The starting design was an antibody Fv against the S23 ribosomal protein from Bacteroidota, and it sat on a mostly helical face of that target. All structures and outcomes here were computed, so the verdicts reflect predicted interfaces and not measured affinities.

Target: MVEKTKFKFEKLRIWQDAMNLGEQINLIADDFPKKEAYNLSSQICRAADSVALNISEGSIVQSKPEFRKFLGYSVRSLAEVVTCLYKASNRAYISDKEFEKLYDCCFKLMNMIIAFRNKI

Starting design: VH: QVQLVQSGAEVKKPGSSVKVSCKASGGNFIYAITHWVRQAPGQGLEWMGGIFPFFDKTDYNQRFKGRVTITADESTSTAYMELSSLRSEDTAVYYCARDSDDSTGFGGFAYWGQGTLVTVSS VL: DIVMTQTPLSLSVTPGQPASISCRSSQSLLAEFGGNLLHWYLQKPGQSPQLLIYFASNRASGVPDRFSGSGSGTDFTLKISRVEAEDVGVYYCMQDLPDTATFGQGTKLEIK

Here is the predicted structure of the unmutated complex.
Amino acid sequence: MVEKTKFKFEKLRIWQDAMNLGEQINLIADDFPKKEAYNLSSQICRAADSVALNISEGSIVQSKPEFRKFLGYSVRSLAEVVTCLYKASNRAYISDKEFEKLYDCCFKLMNMIIAFRNKI
Amino acid sequence: QVQLVQSGAEVKKPGSSVKVSCKASGGNFIYAITHWVRQAPGQGLEWMGGIFPFFDKTDYNQRFKGRVTITADESTSTAYMELSSLRSEDTAVYYCARDSDDSTGFGGFAYWGQGTLVTVSS
Amino acid sequence: DIVMTQTPLSLSVTPGQPASISCRSSQSLLAEFGGNLLHWYLQKPGQSPQLLIYFASNRASGVPDRFSGSGSGTDFTLKISRVEAEDVGVYYCMQDLPDTATFGQGTKLEIK
């Protein structure tokens, strides 16, 4: 039987969680003030999407050092997302509850990516 | 709930080979590392090697270099350890163990098989 | 090769008393982006090993809070605040730096 997910990275928990983070960030950023469309909204969405993109790109090359490098890029993109979340919170674009939920998601995802990287 | 079930006990002659299987149920087989650990009677635990199917990567303890081969069959979620050129000193219980991101975040071997006694005697 | 040294190799404890087991590594187990790659196992008589502590100080699921782990770098300690009869067995530390794993020699814990 043909596997319903054909790319191996689609089964990685870190990739699945990164994809979910990207969608959550996109939803909240869509509600930022229009003045942020080419500033904070663009920056946080780009950073959030880069997490999953780097995981998938690194996974394909089948090179242990190269995959580790791309997982490092994912961790750095997460740090950028967290910084942008603080900026959104400071500007009152998101509630304290929204901030804490997304902050916690980023923290857990970062720990998962680091642990995975340590094993390759 | 991850479960690892190993093949049954074996009696082997010196110079022969043994292949022990470890069938996993639950969890995500290709994103977990299956390790092999042996324990001679009255002795401590000795890591033999492990396989990470996602990366098609196998690592071996250099002490067993050239005698141990670890493989995996993704379609049956089964890992194998084959030890060749058996000696009496290879008499031991052989365990498989699982190290994965969806348990302790690769924090040690959270799941273990029941062990397989391999006896090497003339 | 990484050498893992446990002390003591044998320990006899009166029930209710504390116990402490030391594990020393020949090189640092602190990961580049993470914590210490040091884990503790208990093998009860006739059983497979079971994970007790991971990343030096985190208790595995179902492990009583009388067990605790500490240490960093090369020196690690497992403590049992009040030893119970069910704690009898052999305790192993293990390092799992990338591409390798090494167990300590084991510490046999008995009830006096």
């Amino acid at each position: 039987m043909v596997e319903k997910t054909k790319f191996k990275f689609e089964k990685l928990r870190i990739w699945q969680d990164a994809m979910n983070l990207g969608e959550q960030i996109n939803l909240i950023a869509d509600d930022f003030p229009k003045k942020e469309a080419y500033n904070l909204s663009s920056q946080i969405c780009r950073a959030a999407d880069s997490v999953a993109l780097n995981i998938s790109e690194g996974s394909i090359v089948q090179s242990k050092p190269e995959f580790r490098k791309f997982l490092g890029y994912s961790v750095r993109s997460l740090a950028e997302v967290v910084t942008c979340l603080y900026k959104a919170s400071n500007r009152a674009y998101i509630s304290d509850k929204e901030f804490e939920k997304l902050y916690d998601c980023c923290f857990k995802l970062m720990n998962m990516i680091i642990a995975f990287r340590n094993k390759i | 709930q991850v479960q690892l079930v190993q093949s049954g006990a074996e009696v082997k002659k010196p110079g022969s080979s043994v292949k022990v299987s470890c069938k996993a149920s639950g969890g995500n087989f290709i994103y977990a590392i299956t390790h092999w650990v042996r324990q001679a009677p009255g002795q401590g635990l000795e890591w033999m090697g492990g396989i990470f199917p996602f990366f098609d990567k196998t690592d071996y303890n250099q002490r067993f270099k050239g005698r141990v081969t670890i493989t995996a069959d993704e379609s049956t979620s089964t890992a194998y350890m084959e030890l060749s050129s058996l000696r009496s000193e290879d008499t031991a219980v052989y365990y498989c163990a699982r190290d994965s991101d969806d348990s302790t975040g690769f924090g040690g071997f959270a799941y273990w098989g029941q062990g397989t006694l391999v006896t090497v005697s003339s | 090769d990484i050498v893992m040294t446990q002390t003591p190799l044998s320990l006899s404890v009166t029930p209710g008393q504390p116990a402490s087991i030391s594990c020393r590594s020949s090189q640092s187990l602190l990961a580049e982006f993470g914590g210490n790659l040091l884990h503790w196992y208990l093998q009860k008589p006739g059983q497979s090993p079971q994970l007790l502590i991971y990343f030096a100080s985190n208790r595995a699921s179902g492990v009583p809070d009388r067990f605790s782990g500490s240490g960093s770098g090369t020196d690690f300690t497992l403590k049992i605040s009040r030893v119970e009869a069910e704690d009898v067995g052999v305790y192993y530390c293990m390092q799992d730096l990338p591409d390798t794993a090494t167990f300590g020699q084991g510490t046999k814990l008995e009830i006096k």

Numbering is sequential along each chain. Binder residues are marked VH or VL, and unmarked residues are the target's. VH Y31, F52, F54 and F55 met a patch that included K8, L12, K64, F67 and F116, while VL F33 rested on I114. VH D99 and VL D96 formed salt bridges with K119, and VL E32 paired with R117. This design was the first incumbent, the running best on which each trial was built.

Trial 1 was VH Y31F + VH F52I + VH F106V + VL G34M. VH Y31 had touched K8, K11 and L12, VH F52 had met F116, and VH F106 had covered A115, F116 and K119. VL G34 had no steady partner. By the model, the variant was less likely to bind. It could not be placed reliably, perhaps because the side chains around F116 had shrunk.

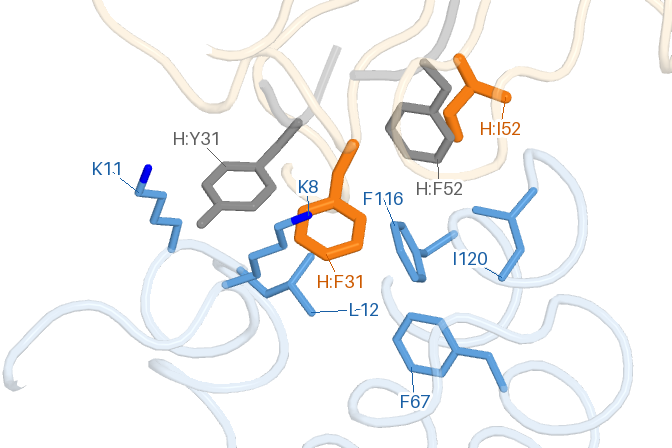
VH Y31F + VH F52I near K8, L12 and F116, with old side chains gray, new ones orange and target residues blue. Only one of the repeated predictions is pictured each time, with dashes for its possible hydrogen bonds; some don't hold up in repeat predictions, and the text doesn't count them.

Trial 2, VL E32D + VL D96E, altered the lengths of the acids paired with R117 and K119. Binding became less likely in the model. No dependable pose emerged, which suggested that reach mattered as well as charge for at least one of them.

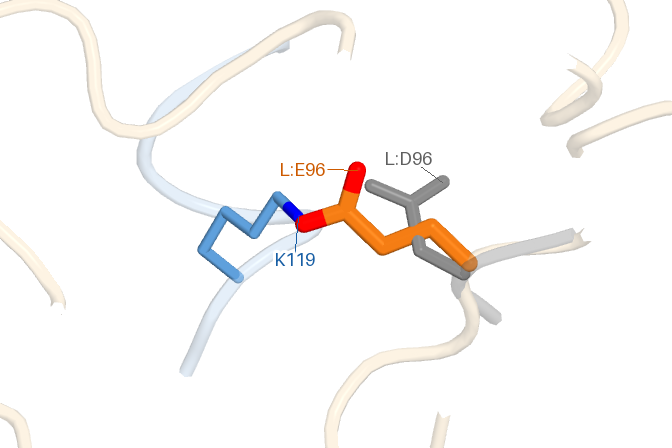
VL D96E beside K119, with the variant laid onto the earlier pose.

Trial 3 combined VH K57T + VL F33Y, where the lysine had grazed K64 and the phenylalanine had leaned on I114. The model found this variant far more likely to bind, and it became the incumbent. In a shifted pose, VH T57 hydrogen-bonded to K64 and VL Y33 spread over V75, I114 and R117. The backbone of VH S100 bonded to K119, while VL D96 lost its salt bridge. Removing a positive charge beside K64 may have relieved repulsion, though this trial did not separate the changes.

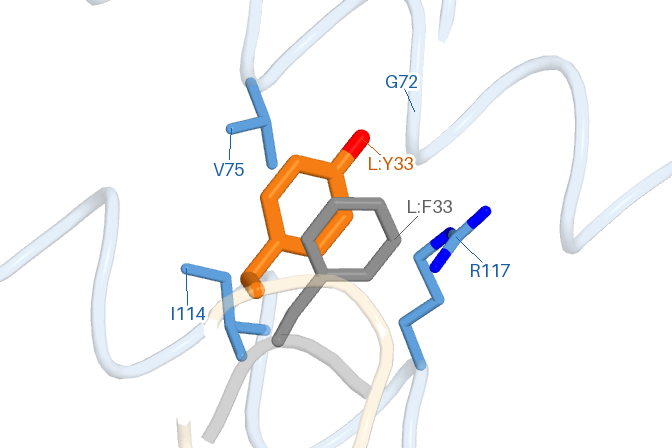
VL F33Y among G72, V75, I114 and R117.

Trial 4 made VH F55L + VH D102E + VL A31S + VL Y33F. VH F55 had contacted K64, F67 and I120, and VH D102 had hydrogen-bonded to the backbone of R13 and I14. VL A31 had brushed N118, and VL Y33 had covered the I114 patch. The result was less likely to bind, by the model. The VL contacts largely persisted and VH L55 still met K64 and F67, but VH E102 lost the backbone bonds. The longer acid was a plausible cause.

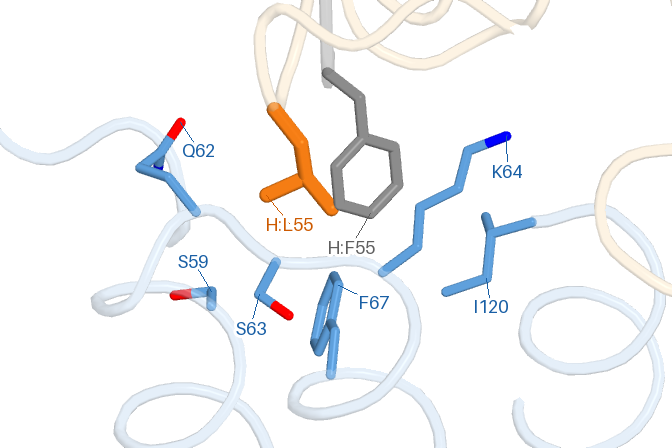
VH F55L near Q62, K64, F67 and I120.

In trial 5, VH F55D + VL L37H replaced the ring on K64, F67 and I120 and a leucine resting on N118. The modelled chance of binding fell sharply. The pose moved, VH D55 held only K64, and VL H37 scarcely reached N118. An acid probably made a poor cover for hydrophobic F67, even with a lysine nearby.

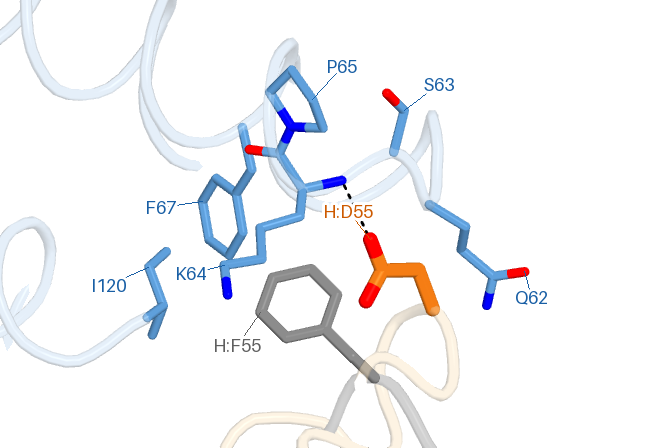
VH F55D near K64, F67 and I120.

Trial 6 was VH F54P + VL L37H + VL F55L + VL D99S. VH F54 had lain against K8 and F67, with a hydrogen bond from its backbone to K8. The VL residues had met N118, A115 and K64 respectively, the last through a salt bridge. The model rated binding far less likely and gave no trustworthy pose. Proline may have distorted CDR-H2, but any of the changes could have contributed.

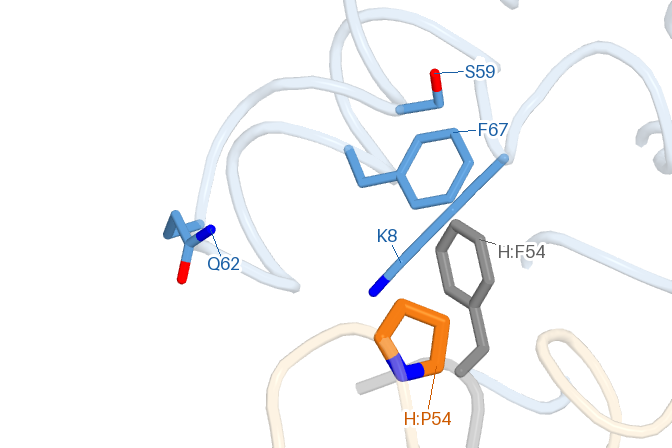
VH F54P near K8, S59 and F67.

Trial 7 tested VL E32D alone, shortening the partner of R117. The variant was about as likely to bind by the model, and was not kept. VL D32 still paired with R117 and also reached R68, so either acid seemed to suit this basic spot. That cast suspicion on VL D96E in trial 2, although the pose had since shifted.

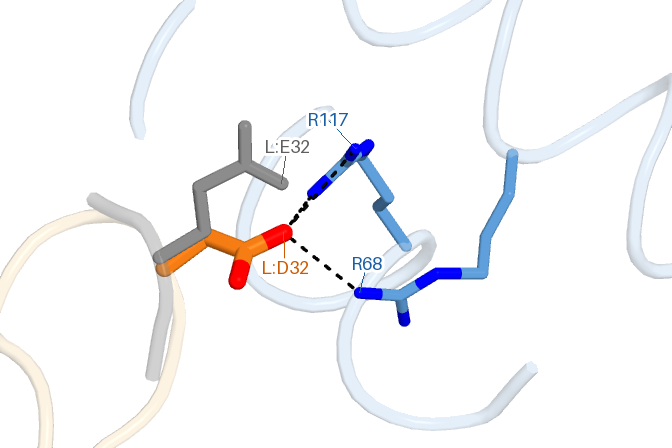
VL E32D with R68 and R117.

Trial 8 brought VH Y31L + VH G105A + VL A31L + VL F55W. VH Y31 had bonded to the K8 backbone and touched K11 and L12, and VL F55 had rested on A115. VH G105 had skimmed N111, M112 and A115, as VL A31 had N118. The modelled likelihood of binding hardly moved, and the incumbent stayed. VH L31 kept L12, VL W55 kept A115, and VH A105 and VL L31 made firmer contact. Those gains may have offset the lost K8 and K11 contacts.

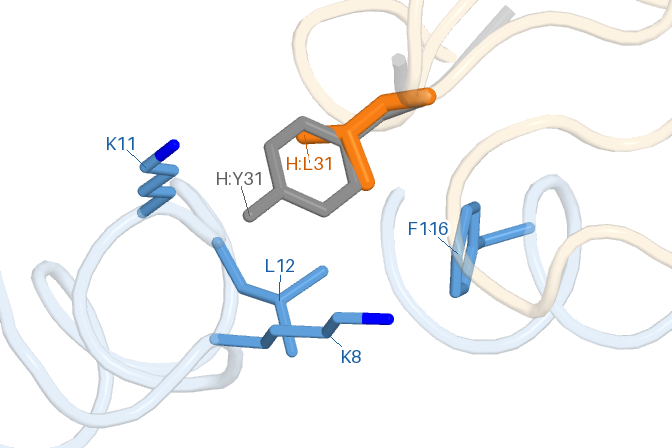
VH Y31L near K8, K11, L12 and F116.

Trial 9 was VH F54E + VH D99A + VH G105L + VL A31S. These replaced the ring on K8 and F67, the acid paired with K119, and small residues near M112 and N118. By the model, the variant was far less likely to bind. With no reliable pose, lost packing, a lost salt bridge and crowding by leucine all remained possible reasons.

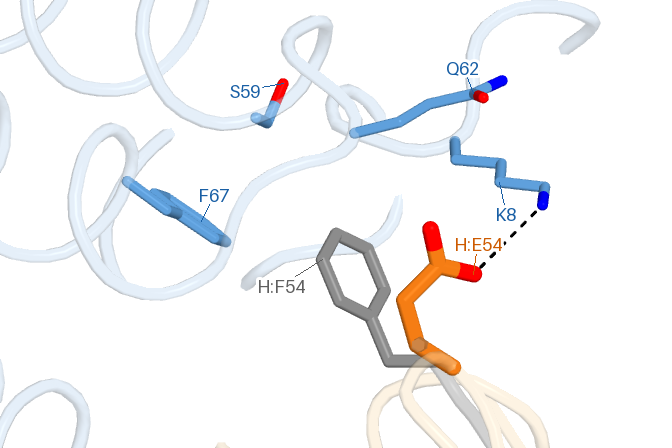
VH F54E near K8, Q62 and F67.

Trial 10, VH D102E + VH G105A, changed the aspartate on the R13 and I14 backbone and the glycine skimming M112. Binding was predicted to be less likely. VH E102 had no steady contact, and VH A105 only brushed M112 and A115. Since the alanine had been tolerated in trial 8, the glutamate was the likelier cause, apparently too long to fit against that backbone.

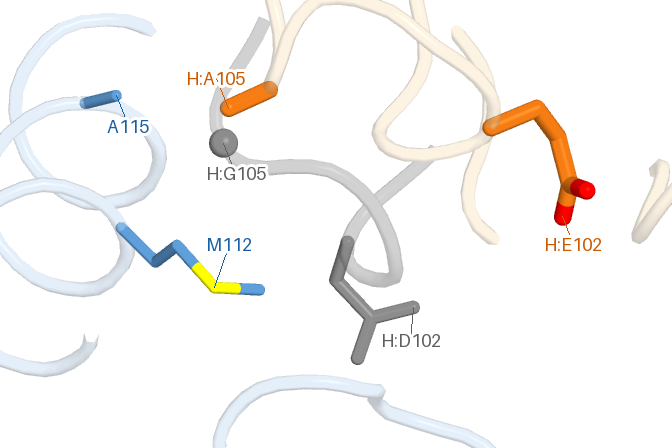
VH D102E + VH G105A with M112 and A115, the old binder laid onto the new pose.

In trial 11, VH F54Q + VL A31H replaced the ring against K8 and F67 and the alanine near N118. The model judged the variant much less likely to bind. The pose shifted, VH Q54 bonded to the S59 backbone, and VL H31 found no steady partner. The polar bond seemingly did not make up for the lost nonpolar packing.

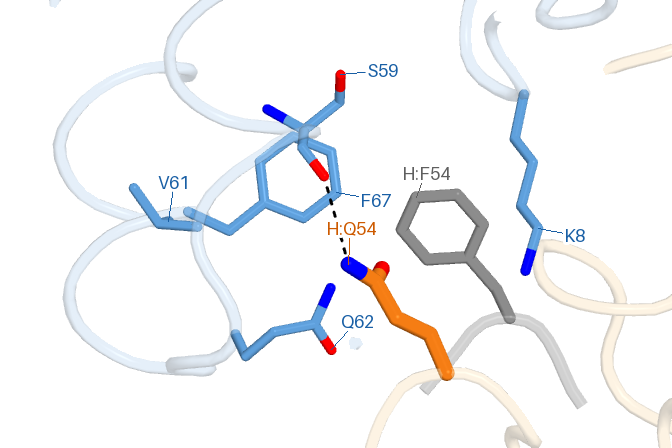
VH F54Q near K8, S59 and F67.

Trial 12 paired VH F54S + VL D99Y, at the same ring and at the acid bridging to K64. This design was less likely to bind, by the model. In an altered pose, VH S54 made no lasting contact, while VL Y99 lay against I120 and bonded to its backbone. Either the lost packing or the lost charge pair could have been responsible.

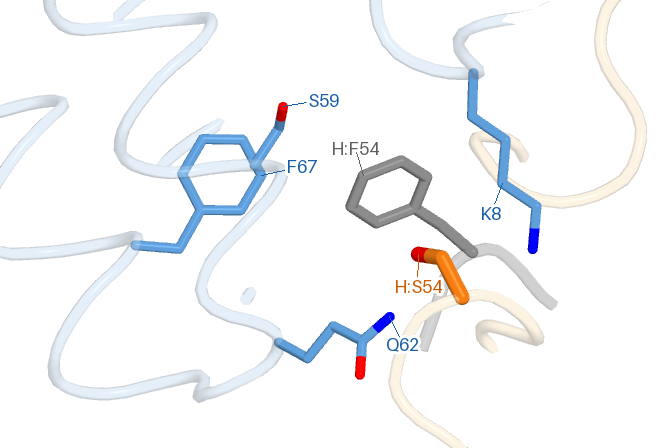
VH F54S near K8, S59, Q62 and F67.

Trial 13 made VH Y31F alone, removing the hydroxyl from a residue that had bonded to the K8 backbone and touched K11 and L12. The model found it more likely to bind, and it became the incumbent. VH F31 kept K11 and L12, and VH F52 gained K64 and I120, although the VH T57 hydrogen bond and the VH D99 salt bridge disappeared. A plain ring may have suited the nonpolar surface around L12 better. The setback in trial 1 therefore probably came from its other changes.

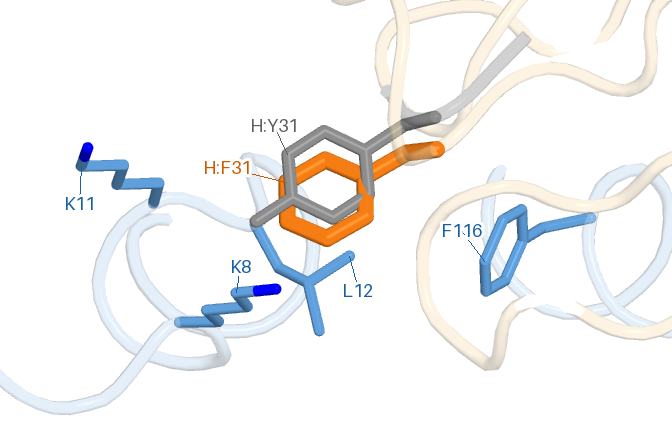
VH Y31F with K8, K11, L12 and F116.

Trial 14 was VH S103V, at a serine lying against R13. The predicted chance of binding dropped. Valine only grazed R13 and M112, and the neighbouring VH D102 lost its hold on I14. The branched side chain may have disturbed the shape of CDR-H3.

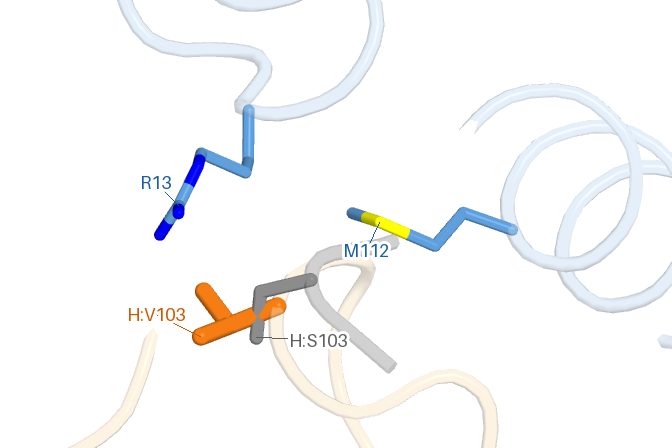
VH S103V beside R13 and M112.

Trial 15 combined VH S100K + VL A31V. The serine had bonded to K119 through both backbone and side chain, and the alanine had brushed N118. Binding became far less likely, by the model. VH K100 kept only the backbone bond, while VL V31 stayed marginal. The probable cost was trading a hydrogen bond for a positive charge beside K119.

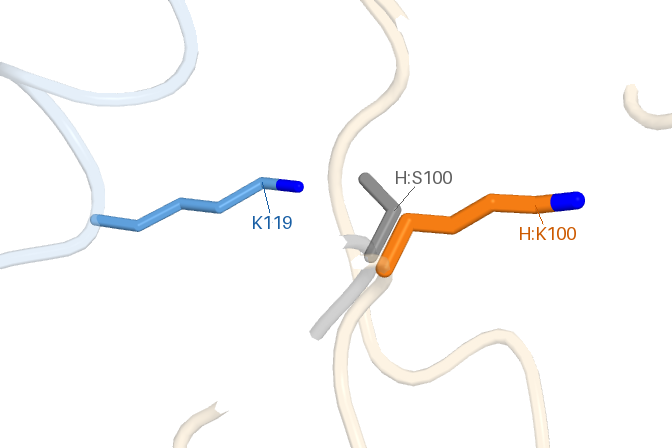
VH S100K beside K119.

Trial 16 tested VL Y33F, whose tyrosine by then covered G72, V75, I114 and R117 and hydrogen-bonded to R76. The model saw binding as about equally likely, so the incumbent remained. Phenylalanine kept the packing without the bond, suggesting that the ring was what mattered. This also pointed to VH K57T as the main contributor in trial 3.

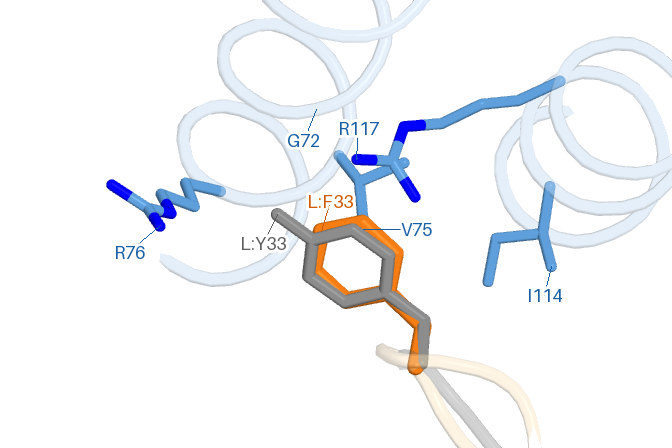
VL Y33F among V75, R76, I114 and R117.

Trial 17 was VH F54V + VL Y33F + VL G35Q + VL F55T. VH F54 had touched K8, S59 and F67, VL Y33 the I114 patch, and VL F55 A115, while VL G35 had no steady contact. By the model, the variant was more likely to bind, and it became the incumbent. VL Q35 lay against I114 and hydrogen-bonded to N118. VH V54 kept K8, VL F33 kept its packing, and VL T55 left A115. The glutamine offered a plausible reason, but no trial isolated it.

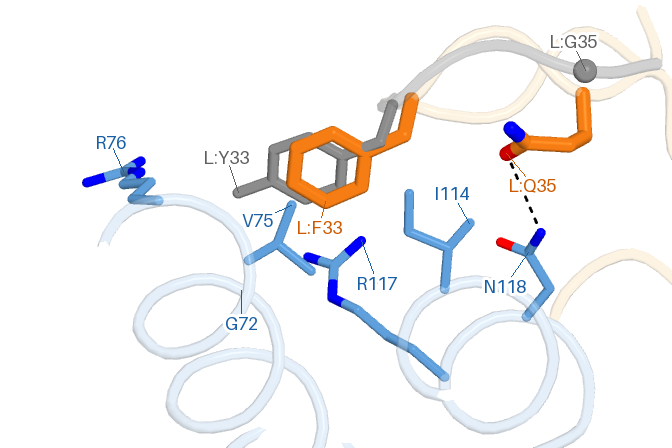
VL Y33F + VL G35Q with V75, I114, R117 and N118.

That variant was the best of the series, and by the model it was far more likely to bind than the start, with a confidently predicted interface. It carried VH Y31F + VH F54V + VH K57T + VL G35Q + VL F55T, with VL position 33 back at phenylalanine.

Final design: VH: QVQLVQSGAEVKKPGSSVKVSCKASGGNFIFAITHWVRQAPGQGLEWMGGIFPVFDTTDYNQRFKGRVTITADESTSTAYMELSSLRSEDTAVYYCARDSDDSTGFGGFAYWGQGTLVTVSS VL: DIVMTQTPLSLSVTPGQPASISCRSSQSLLAEFGQNLLHWYLQKPGQSPQLLIYTASNRASGVPDRFSGSGSGTDFTLKISRVEAEDVGVYYCMQDLPDTATFGQGTKLEIK

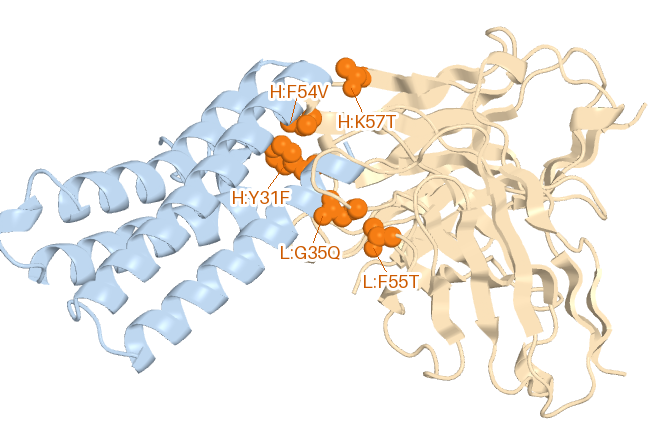
The whole final complex, with the target pale blue, the binder pale orange and side chains that differ from the start as orange spheres.

The predictions favored nonpolar cover for L12, F67, F116 and I120, supplied largely by VH F31, F52 and F55, and an aromatic ring at VL position 33 over V75 and I114. VH position 54 accepted phenylalanine or valine against K8. Every variant with a polar residue or proline there lost ground, though always alongside other changes.

Around this packing, they favored acids facing the target's basic residues: VH D59 and VL D99 at K64, VH E74 at K8, and either acid at VL position 32 for R117. CDR-H3 did best with short polar side chains, namely VH D102 on the R13 and I14 backbone, VH S100 on K119 and VH S103 on R13. Glutamine at VL position 35 appeared useful for reaching N118. The choices to avoid, as far as combined changes allowed a reading, were lysines beside K64 or K119, an acid in place of VH F55, glutamate at VH position 102 and valine at VH position 103.